# Tuning a nanobody against pre-mRNA-splicing factor 38

The target is pre-mRNA-splicing factor 38 from Glomeraceae, possibly a single domain of it.

Target sequence: MANRTVSDAIAVHGTNPQYLIEKIMRTRIYESLYWKEFCFGLTAETLIDRAIELTSFGGEYGNQKPTEFLCLTLKLLQLQPNKDIVMEFIRNEDYKYLRVLGAFYLRLVGNSLEIYQTLEPLLNDYRKLRKRTSEGDFEIVCVDEFIEELLKEERVCDTILPRMLKRHVLEENGELPLRESVLQGLADEEEKSSDTKDEEQEEEQKEKQEQEGEEEENDLPLR

Starting nanobody, numbered sequentially rather than by an antibody scheme: EVQLVESGGGLVQPGGSLRLSCAASGFTISDDALAWFRQAPGKEREGVSGIDLSEGSTYYADSVKGRFTISSDNAKNTVYLQMNSLRPEDTAVYYCARLNPDYDGFLNDLLYPYWGKGTLVTVSS

Predicted complex (target, then binder):
């Protein structure tokens, strides 16, 4: 039941949306404990509850185990939530893993213009994520770095991404602003943070890191 | 040893029809999946249609749905693309490609390691 494609599924990129995840990975997801225990019966609303509980993202790790992130991605491909719901995931500033889950989903199912317009604004999000490596360890990847991977790489989280039109094609068609506008915005942010503003941003980041570290240390021993 | 040879391209007026053929050698298509891609002058290559002969399923880009039909003749080891109601924007070199068996087919050229040399289709008055 949870593994079937609904009879009225809408094709994406000319195919069944679940096929955007390769065959063997789908099999591993369907067989995983996380899928069997936590993904059956999810709706787009109840999937949010699972996504805000995420503490990492990634593809496959260890002995061919799919991450919870990849399991929820496949569930989203089954559900095909409407665009407004996906935008709520992406524009939600409170839950970084929900944001990146929505971004990954959009990168798989969206058209090129939609992907650039929706994901490029996220390049100013520097929050730290834990990426599950193939060996099973964790590494730190910031949100902006992950978004840049989605826009530039051919394969992310062990998933081959659909082809996008190059940005300059959309610029020539008049659908996207020129690259200079984006670079000027980034230069303005760097200029504002080069002296005093760098100190303000550094202090804010230190306070968040100290709070997370204190909560983790205090919570782990007491919990 | 794996070869894909496209044929059937040519010049046609808008609203006309063409049938492309992709003759395969070095493998038997009946257990495989093939797709058509196209590249217009000055544009990037894009997927058009695919067929998975092991499952009997077909898939199409939105831009060609209802106008193009993919089919096969296993006895001739050949895949066809019937193109109807042709438009000037269909002008391109059309390529046949064979899917990597580790994937289900969708129209992403990275999934296709084997390609033909292409056949030119020109739609103009």
């Amino acid at each position: 039941m949870a593994n079937r494609t609904v009879s009225d599924a809408i094709a994406v990129h000319g195919t069944n949306p679940q096929y955007l995840i390769e065959k063997i990975m789908r099999t591993r997801i369907y067989e995983s404990l996380y899928w069997k225990e936590f993904c059956f019966g999810l709706t787009a609303e109840t999937l949010i509850d699972r996504a805000i509980e995420l503490t990492s993202f990634g593809g496959e790790y260890g002995n061919q185990k799919p991450t919870e992130f990849l399991c929820l991605t496949l569930k989203l491909l089954q559900l095909q939530p409407n665009k407004d719901i996906v935008m709520e995931f992406i524009r939600n500033e409170d839950y970084k893993y929900l944001r990146v889950l929505g971004a990954f989903y959009l990168r798989l199912v969206g058209n090129s213009l939609e992907i650039y317009q929706t994901l490029e604004p996220l390049l100013n999000d520097y929050r730290k994520l834990r990426k599950r490596t193939s060996e099973g360890d964790f590494e730190i990847v910031c949100v902006d770095e992950f978004i840049e991977e989605l826009l530039k790489e051919e394969r992310v989280c062990d998933t081959i991404l659909p082809r996008m039109l190059k940005r300059h094609v959309l610029e020539e068609n008049g659908e996207l602003p020129l690259r200079e506008s984006v670079l000027q915005g980034l230069a303005d942010e760097e200029e504002k943070s080069s002296d005093t503003k760098d100190e303000e941003q550094e202090e804010e980041q230190k306070e968040k890191q100290e709070q997370e570290g204190e909560e983790e240390e205090n919570d782990l021993p007491l919990r | 040893e794996v070869q894909l040879v496209e044929s059937g391209g040519g010049l046609v007026q808008p609203g006309g029809s063409l049938r492309l053929s992709c003759a395969a050698s070095g493998f038997t298509i009946s257990d495989d999946a093939l797709a058509w891609f196209r590249q217009a002058p000055g544009k990037e290559r894009e997927g058009v249609s695919g067929i998975d002969l092991s499952e009997g399923s077909t898939y199409y880009a939105d831009s060609v749905k209802g106008r193009f039909t993919i089919s096969s003749d296993n006895a001739k080891n050949t895949v066809y693309l019937q193109m109807n109601s042709l438009r000037p924007e269909d002008t391109a070199v059309y390529y046949c490609a064979r899917l990597n068996p580790d994937y289900d087919g969708f129209l992403n050229d990275l999934l296709y390691p084997y390609w033909g040399k292409g056949t030119l289709v020109t739609v103009s008055s």

All structures and binding outcomes here are computed, not measured in the lab.

## 1. What does E55L/D104F do?

In the starting design, our first parent, E55 in CDR2 only grazes the target's Y19. D104 in CDR3 rests against the target's Y19 and K23 and forms a salt bridge with R26. Both acids become hydrophobic.

Prediction: The variant scores far below the parent, with no reliable binding pose. Phenylalanine cannot pair with R26, which is a likely cause, though the swaps are not tested separately.

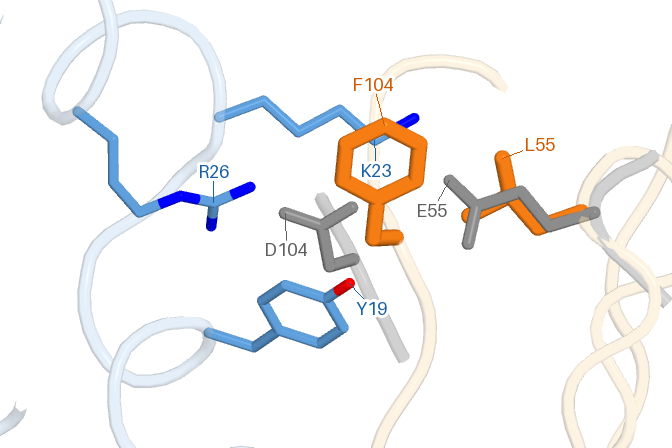
E55L/D104F laid onto the parent's pose near target Y19, K23 and R26, with old side chains in gray, new ones in orange and target residues in blue. These views use one predicted model apiece and draw its polar contacts as dashes; the text counts only contacts that most of the models share.

## 2. How does glutamate fare at position 107?

L107E puts a charge on a CDR3 residue that just brushes the target's H13.

Prediction: The calculation strongly disfavors the swap and finds no convincing complex. So light a contact hardly explains this. The leucine may support the loop's shape, or a charge may be costly to bury here.

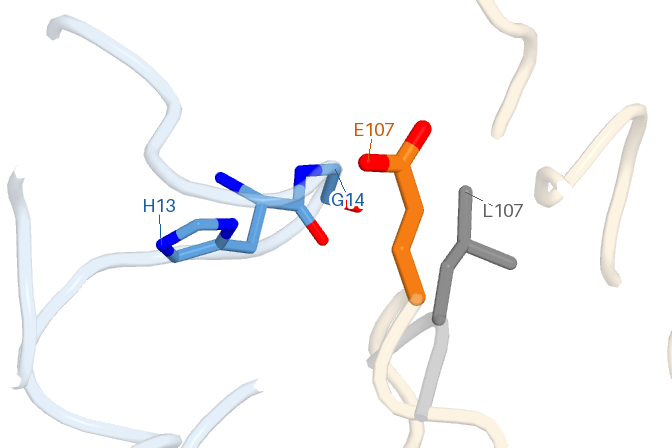
L107E beside target H13 and G14.

## 3. What happens with N108V?

The nanobody's N108, in CDR3, hydrogen-bonds to the backbone of the target's L161. Valine is similar in size but has no polar side-chain group.

Prediction: The effect is positive, and N108V becomes the parent. V108 packs against the target's H13 and P162, suggesting that nonpolar contact is worth more here than the hydrogen bond. Elsewhere, the nanobody's D102 gains a backbone hydrogen bond with target K23 while sitting near the like-charged E22, and framework residue E44 loses touch with target K166.

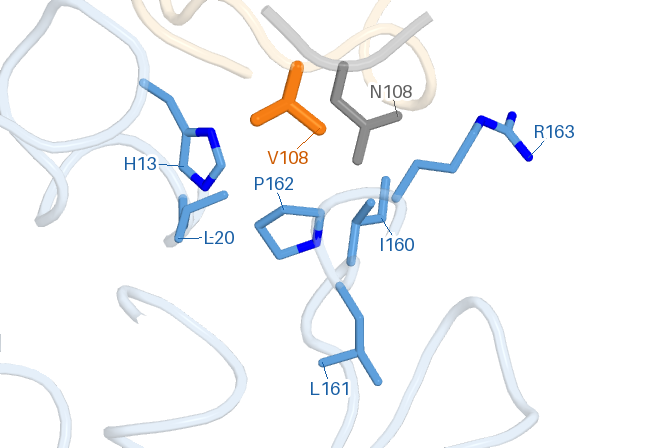
N108V among target H13, L20, L161 and P162.

## 4. What about D102A/Y103K?

In CDR3, D102 lies against the target's acidic E22 and bonds backbone to backbone with K23. Y103 packs against the target's L20, I21, E22 and I160. The swaps remove a negative charge and add a positive one.

Prediction: This pair is heavily disfavored, and the model cannot place the nanobody with confidence. The charges look better matched to E22, but lysine is probably a poor substitute for a ring on a largely hydrophobic patch. The alanine's own effect is unknown.

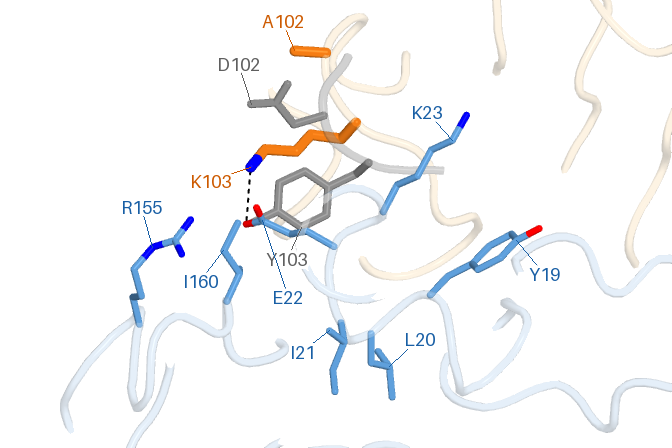
D102A/Y103K near target L20, I21, E22, K23 and I160.

## 5. What does S57I/L107F change?

S57 in CDR2 has no consistent contact with the target, and L107 in CDR3 only skims the target's H13. Both swaps add hydrophobic bulk.

Prediction: The variant scores above the parent and replaces it. I57 reaches the target's H13, and F107 lies against G14. The nanobody's F106 also picks up target G14, and D109 packs against target R163. Fuller coverage of the loop holding H13 and G14 may explain the gain, but neither swap can claim it alone.

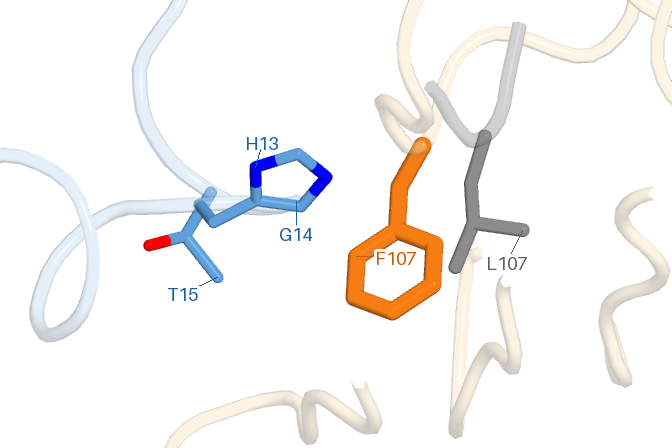
L107F next to target H13, G14 and T15.

## 6. What does arginine do at position 103?

The nanobody's Y103 covers the target's L20, I21, E22 and I160. Y103R offers a long, positive side chain that could in principle pair with E22.

Prediction: The effect is strongly negative, and no trustworthy pose emerges. Together with the lysine variant, this suggests that the site values tyrosine's broad packing surface over a complementary charge.

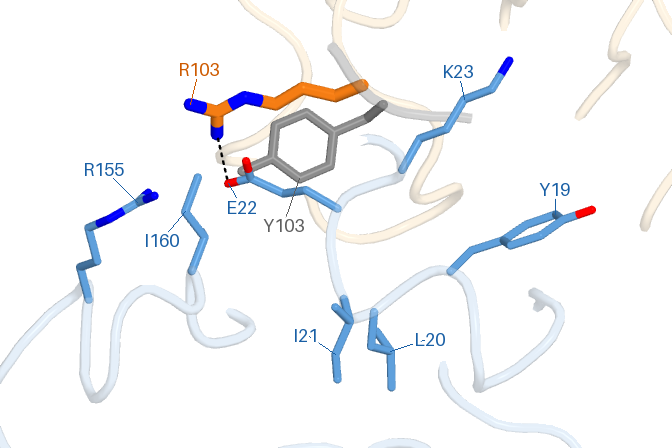
Y103R near target L20, I21, E22 and I160.

## 7. How does D104S compare?

In the current parent, D104 touches the target's H13, Y19 and K23 and makes its salt bridge with R26. Serine stays small and polar but carries no charge.

Prediction: D104S falls far below the parent, leaving the binding mode unresolved. This swap stands alone, so it points directly to the aspartate, most likely through its pairing with R26.

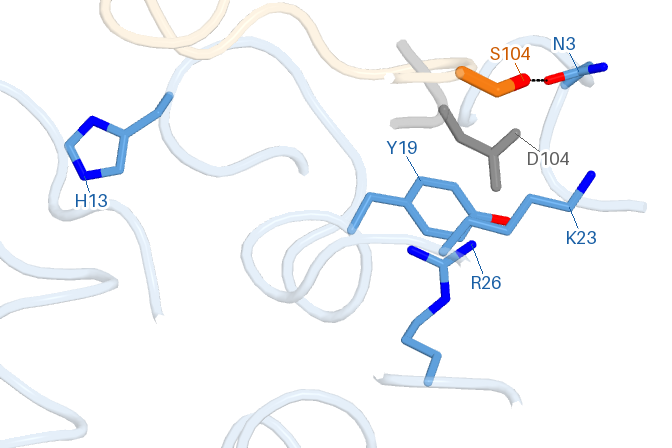
D104S with target H13, Y19, K23 and R26.

## 8. What follows from L110F?

L110, late in CDR3, sits against the target's E154, I160 and R163. Phenylalanine keeps the position hydrophobic while making it larger and flatter.

Prediction: The calculation disfavors L110F by a wide margin and settles on no dependable pose. Shape seems to matter here, as a rigid ring may not fit where leucine does.

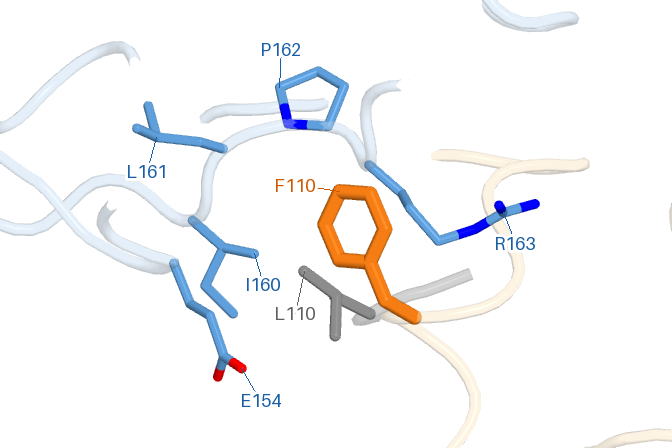
L110F against target E154, I160 and R163.

## 9. And what about F106I?

F106, in the middle of CDR3, spreads across the target's G14, T15, N16, P17, Y19 and L20. Isoleucine is a smaller, branched hydrophobe.

Prediction: F106I is favored by the calculation and is carried forward. I106 packs against the target's H13, Y19 and L20. The nanobody's G105 gains a hydrogen bond from its backbone to target T15, and F107 forms a backbone-to-backbone one with H13. Some packing is lost, as Y103 leaves target I160, V108 leaves L20 and D109 eases off R163. The smaller side chain may let the two backbones settle together more comfortably.

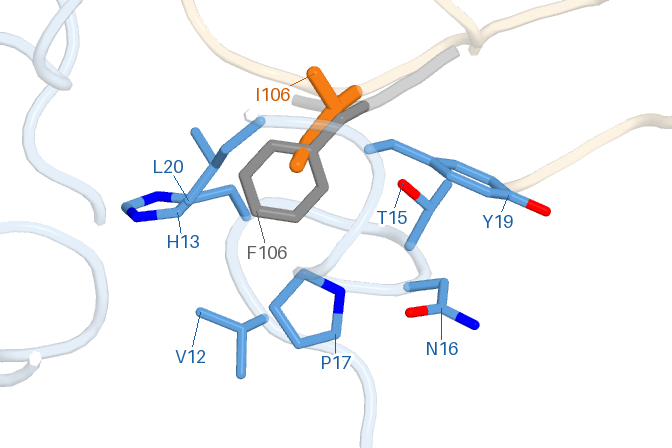
F106I among target H13, T15, Y19 and L20.

## 10. What is the effect of G105L?

The nanobody's G105 hydrogen-bonds through its backbone to the target's T15. Leucine adds a sizable side chain to this part of CDR3.

Prediction: The variant scores about level with the parent, which keeps its glycine. L105 makes the same backbone bond and no new contact, so its side chain appears to add little.

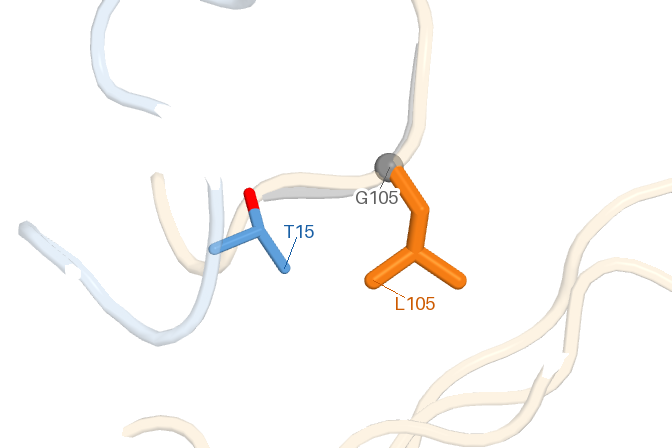
G105L beside target T15.

## 11. How does asparagine fare at position 107?

The nanobody's F107 packs against the target's H13 and G14 and shares a backbone hydrogen bond with H13. F107N exchanges the ring for a small polar amide.

Prediction: The effect is large and negative, with no credible docking arrangement. Asparagine could make the same backbone bond in principle, so the lost nonpolar surface is the likelier cause. That also fits L107E, since both polar residues tried here score poorly.

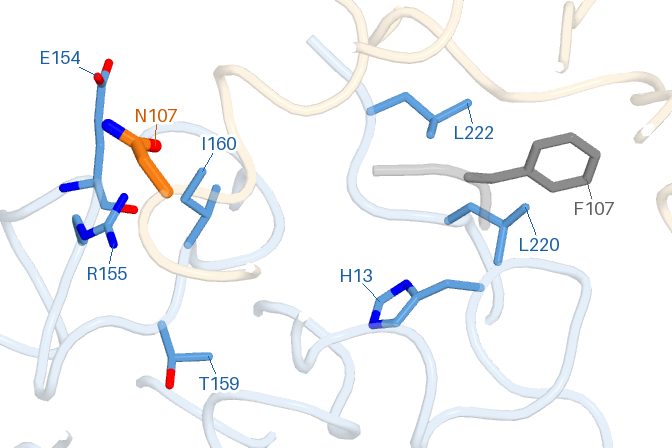
F107N laid onto the parent's pose, with target residues including H13, E154, R155 and I160.

## 12. What does Y59R/L110P do?

Y59 in CDR2 leans on the target's T15, while L110 in CDR3 contacts the target's E154, I160 and R163. One swap adds a charge, and the other constrains the backbone.

Prediction: The pair scores below the parent and is dropped. R59 still touches the target's T15, but P110 keeps only I160. The nanobody's I106 gains contact with target T15 and V108 with L20, while G105 loses its hydrogen bond to T15. Proline's shorter reach or a shifted loop could be responsible, although the arginine may contribute too.

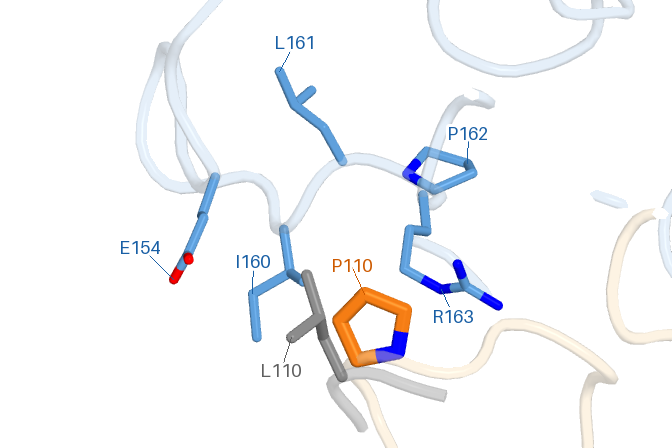
L110P near target E154, I160 and R163.

## 13. What comes of D104E/L111G?

In CDR3, D104 pairs with the target's R26 and rests on Y19 and K23, while L111 packs against the target's I160. The swaps lengthen the acid by one carbon and remove the leucine side chain.

Prediction: This variant is strongly disfavored, and its placement on the target is uncertain. Glutamate may be too long for the salt bridge geometry, or glycine may uncover I160 and loosen the loop. The result cannot tell these apart.

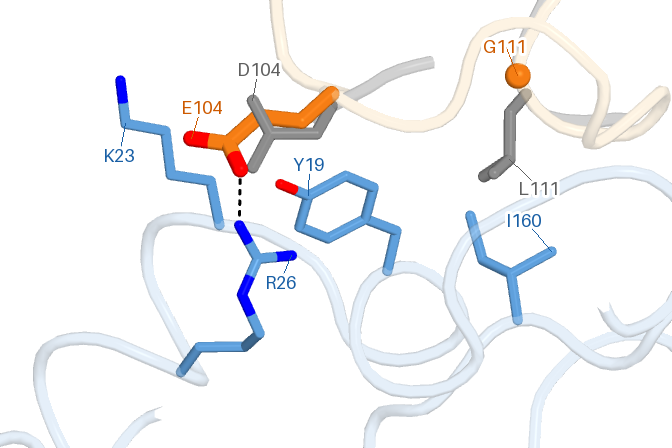
D104E/L111G with target Y19, K23, R26 and I160.

## 14. How does serine fare at position 105?

The nanobody's G105 contacts the target through its backbone hydrogen bond to T15. G105S adds a small side chain with a hydroxyl group.

Prediction: G105S scores far below the parent and yields no well-defined complex. Crowding is an unlikely reason, because the larger leucine is tolerated. The contacts do not explain this result.

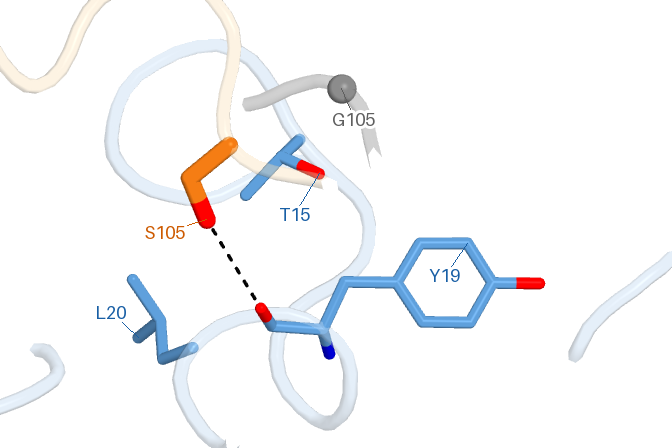
G105S near target T15, Y19 and L20.

## What the target wants

The best design comes from variant 9 and carries S57I/F106I/L107F/N108V. It scores far above the start, and its modelled interface is confident.

Final sequence: EVQLVESGGGLVQPGGSLRLSCAASGFTISDDALAWFRQAPGKEREGVSGIDLSEGITYYADSVKGRFTISSDNAKNTVYLQMNSLRPEDTAVYYCARLNPDYDGIFVDLLYPYWGKGTLVTVSS

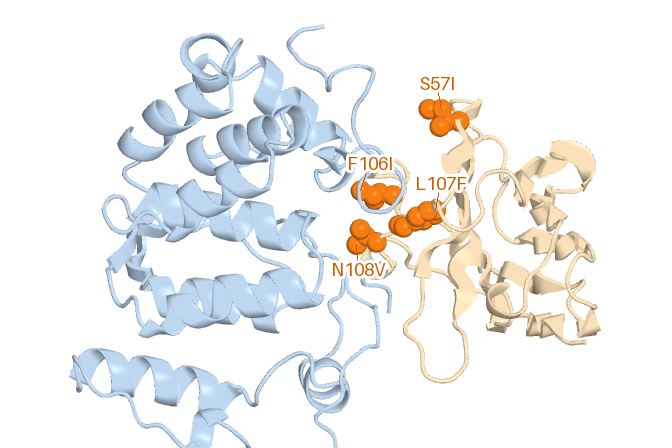
The final complex, with the target in pale blue, the nanobody in pale orange and the side chains that differ from the start as orange spheres.

CDR3 carries most of the modelled interface. At its center, the predictions favor a hydrophobic run of I106, F107 and V108, which all touch the target's H13 and between them reach G14, Y19, L20 and P162. Isoleucine is preferred to phenylalanine at 106, and valine to asparagine at 108. F107 arrives together with I57, which has no steady contact in the final model.

On either side, the predictions favor keeping tyrosine at 103 on the target's L20, I21 and E22, aspartate at 104 for the salt bridge with R26, and leucine at 110 against E154, I160 and R163. The nanobody's D109 also pairs with target R163 and L111 covers I160, though neither is tested alone. Backbone hydrogen bonds to the target's H13, T15 and K23 help seat the loop, and position 105 accepts glycine or leucine.

The calculations argue against a positive charge at 103, loss of the acid at 104, serine at 105, a polar residue at 107 and phenylalanine at 110. Proline at 110, glutamate at 104 and glycine at 111 also deserve caution, although each appears only in a disfavored pair.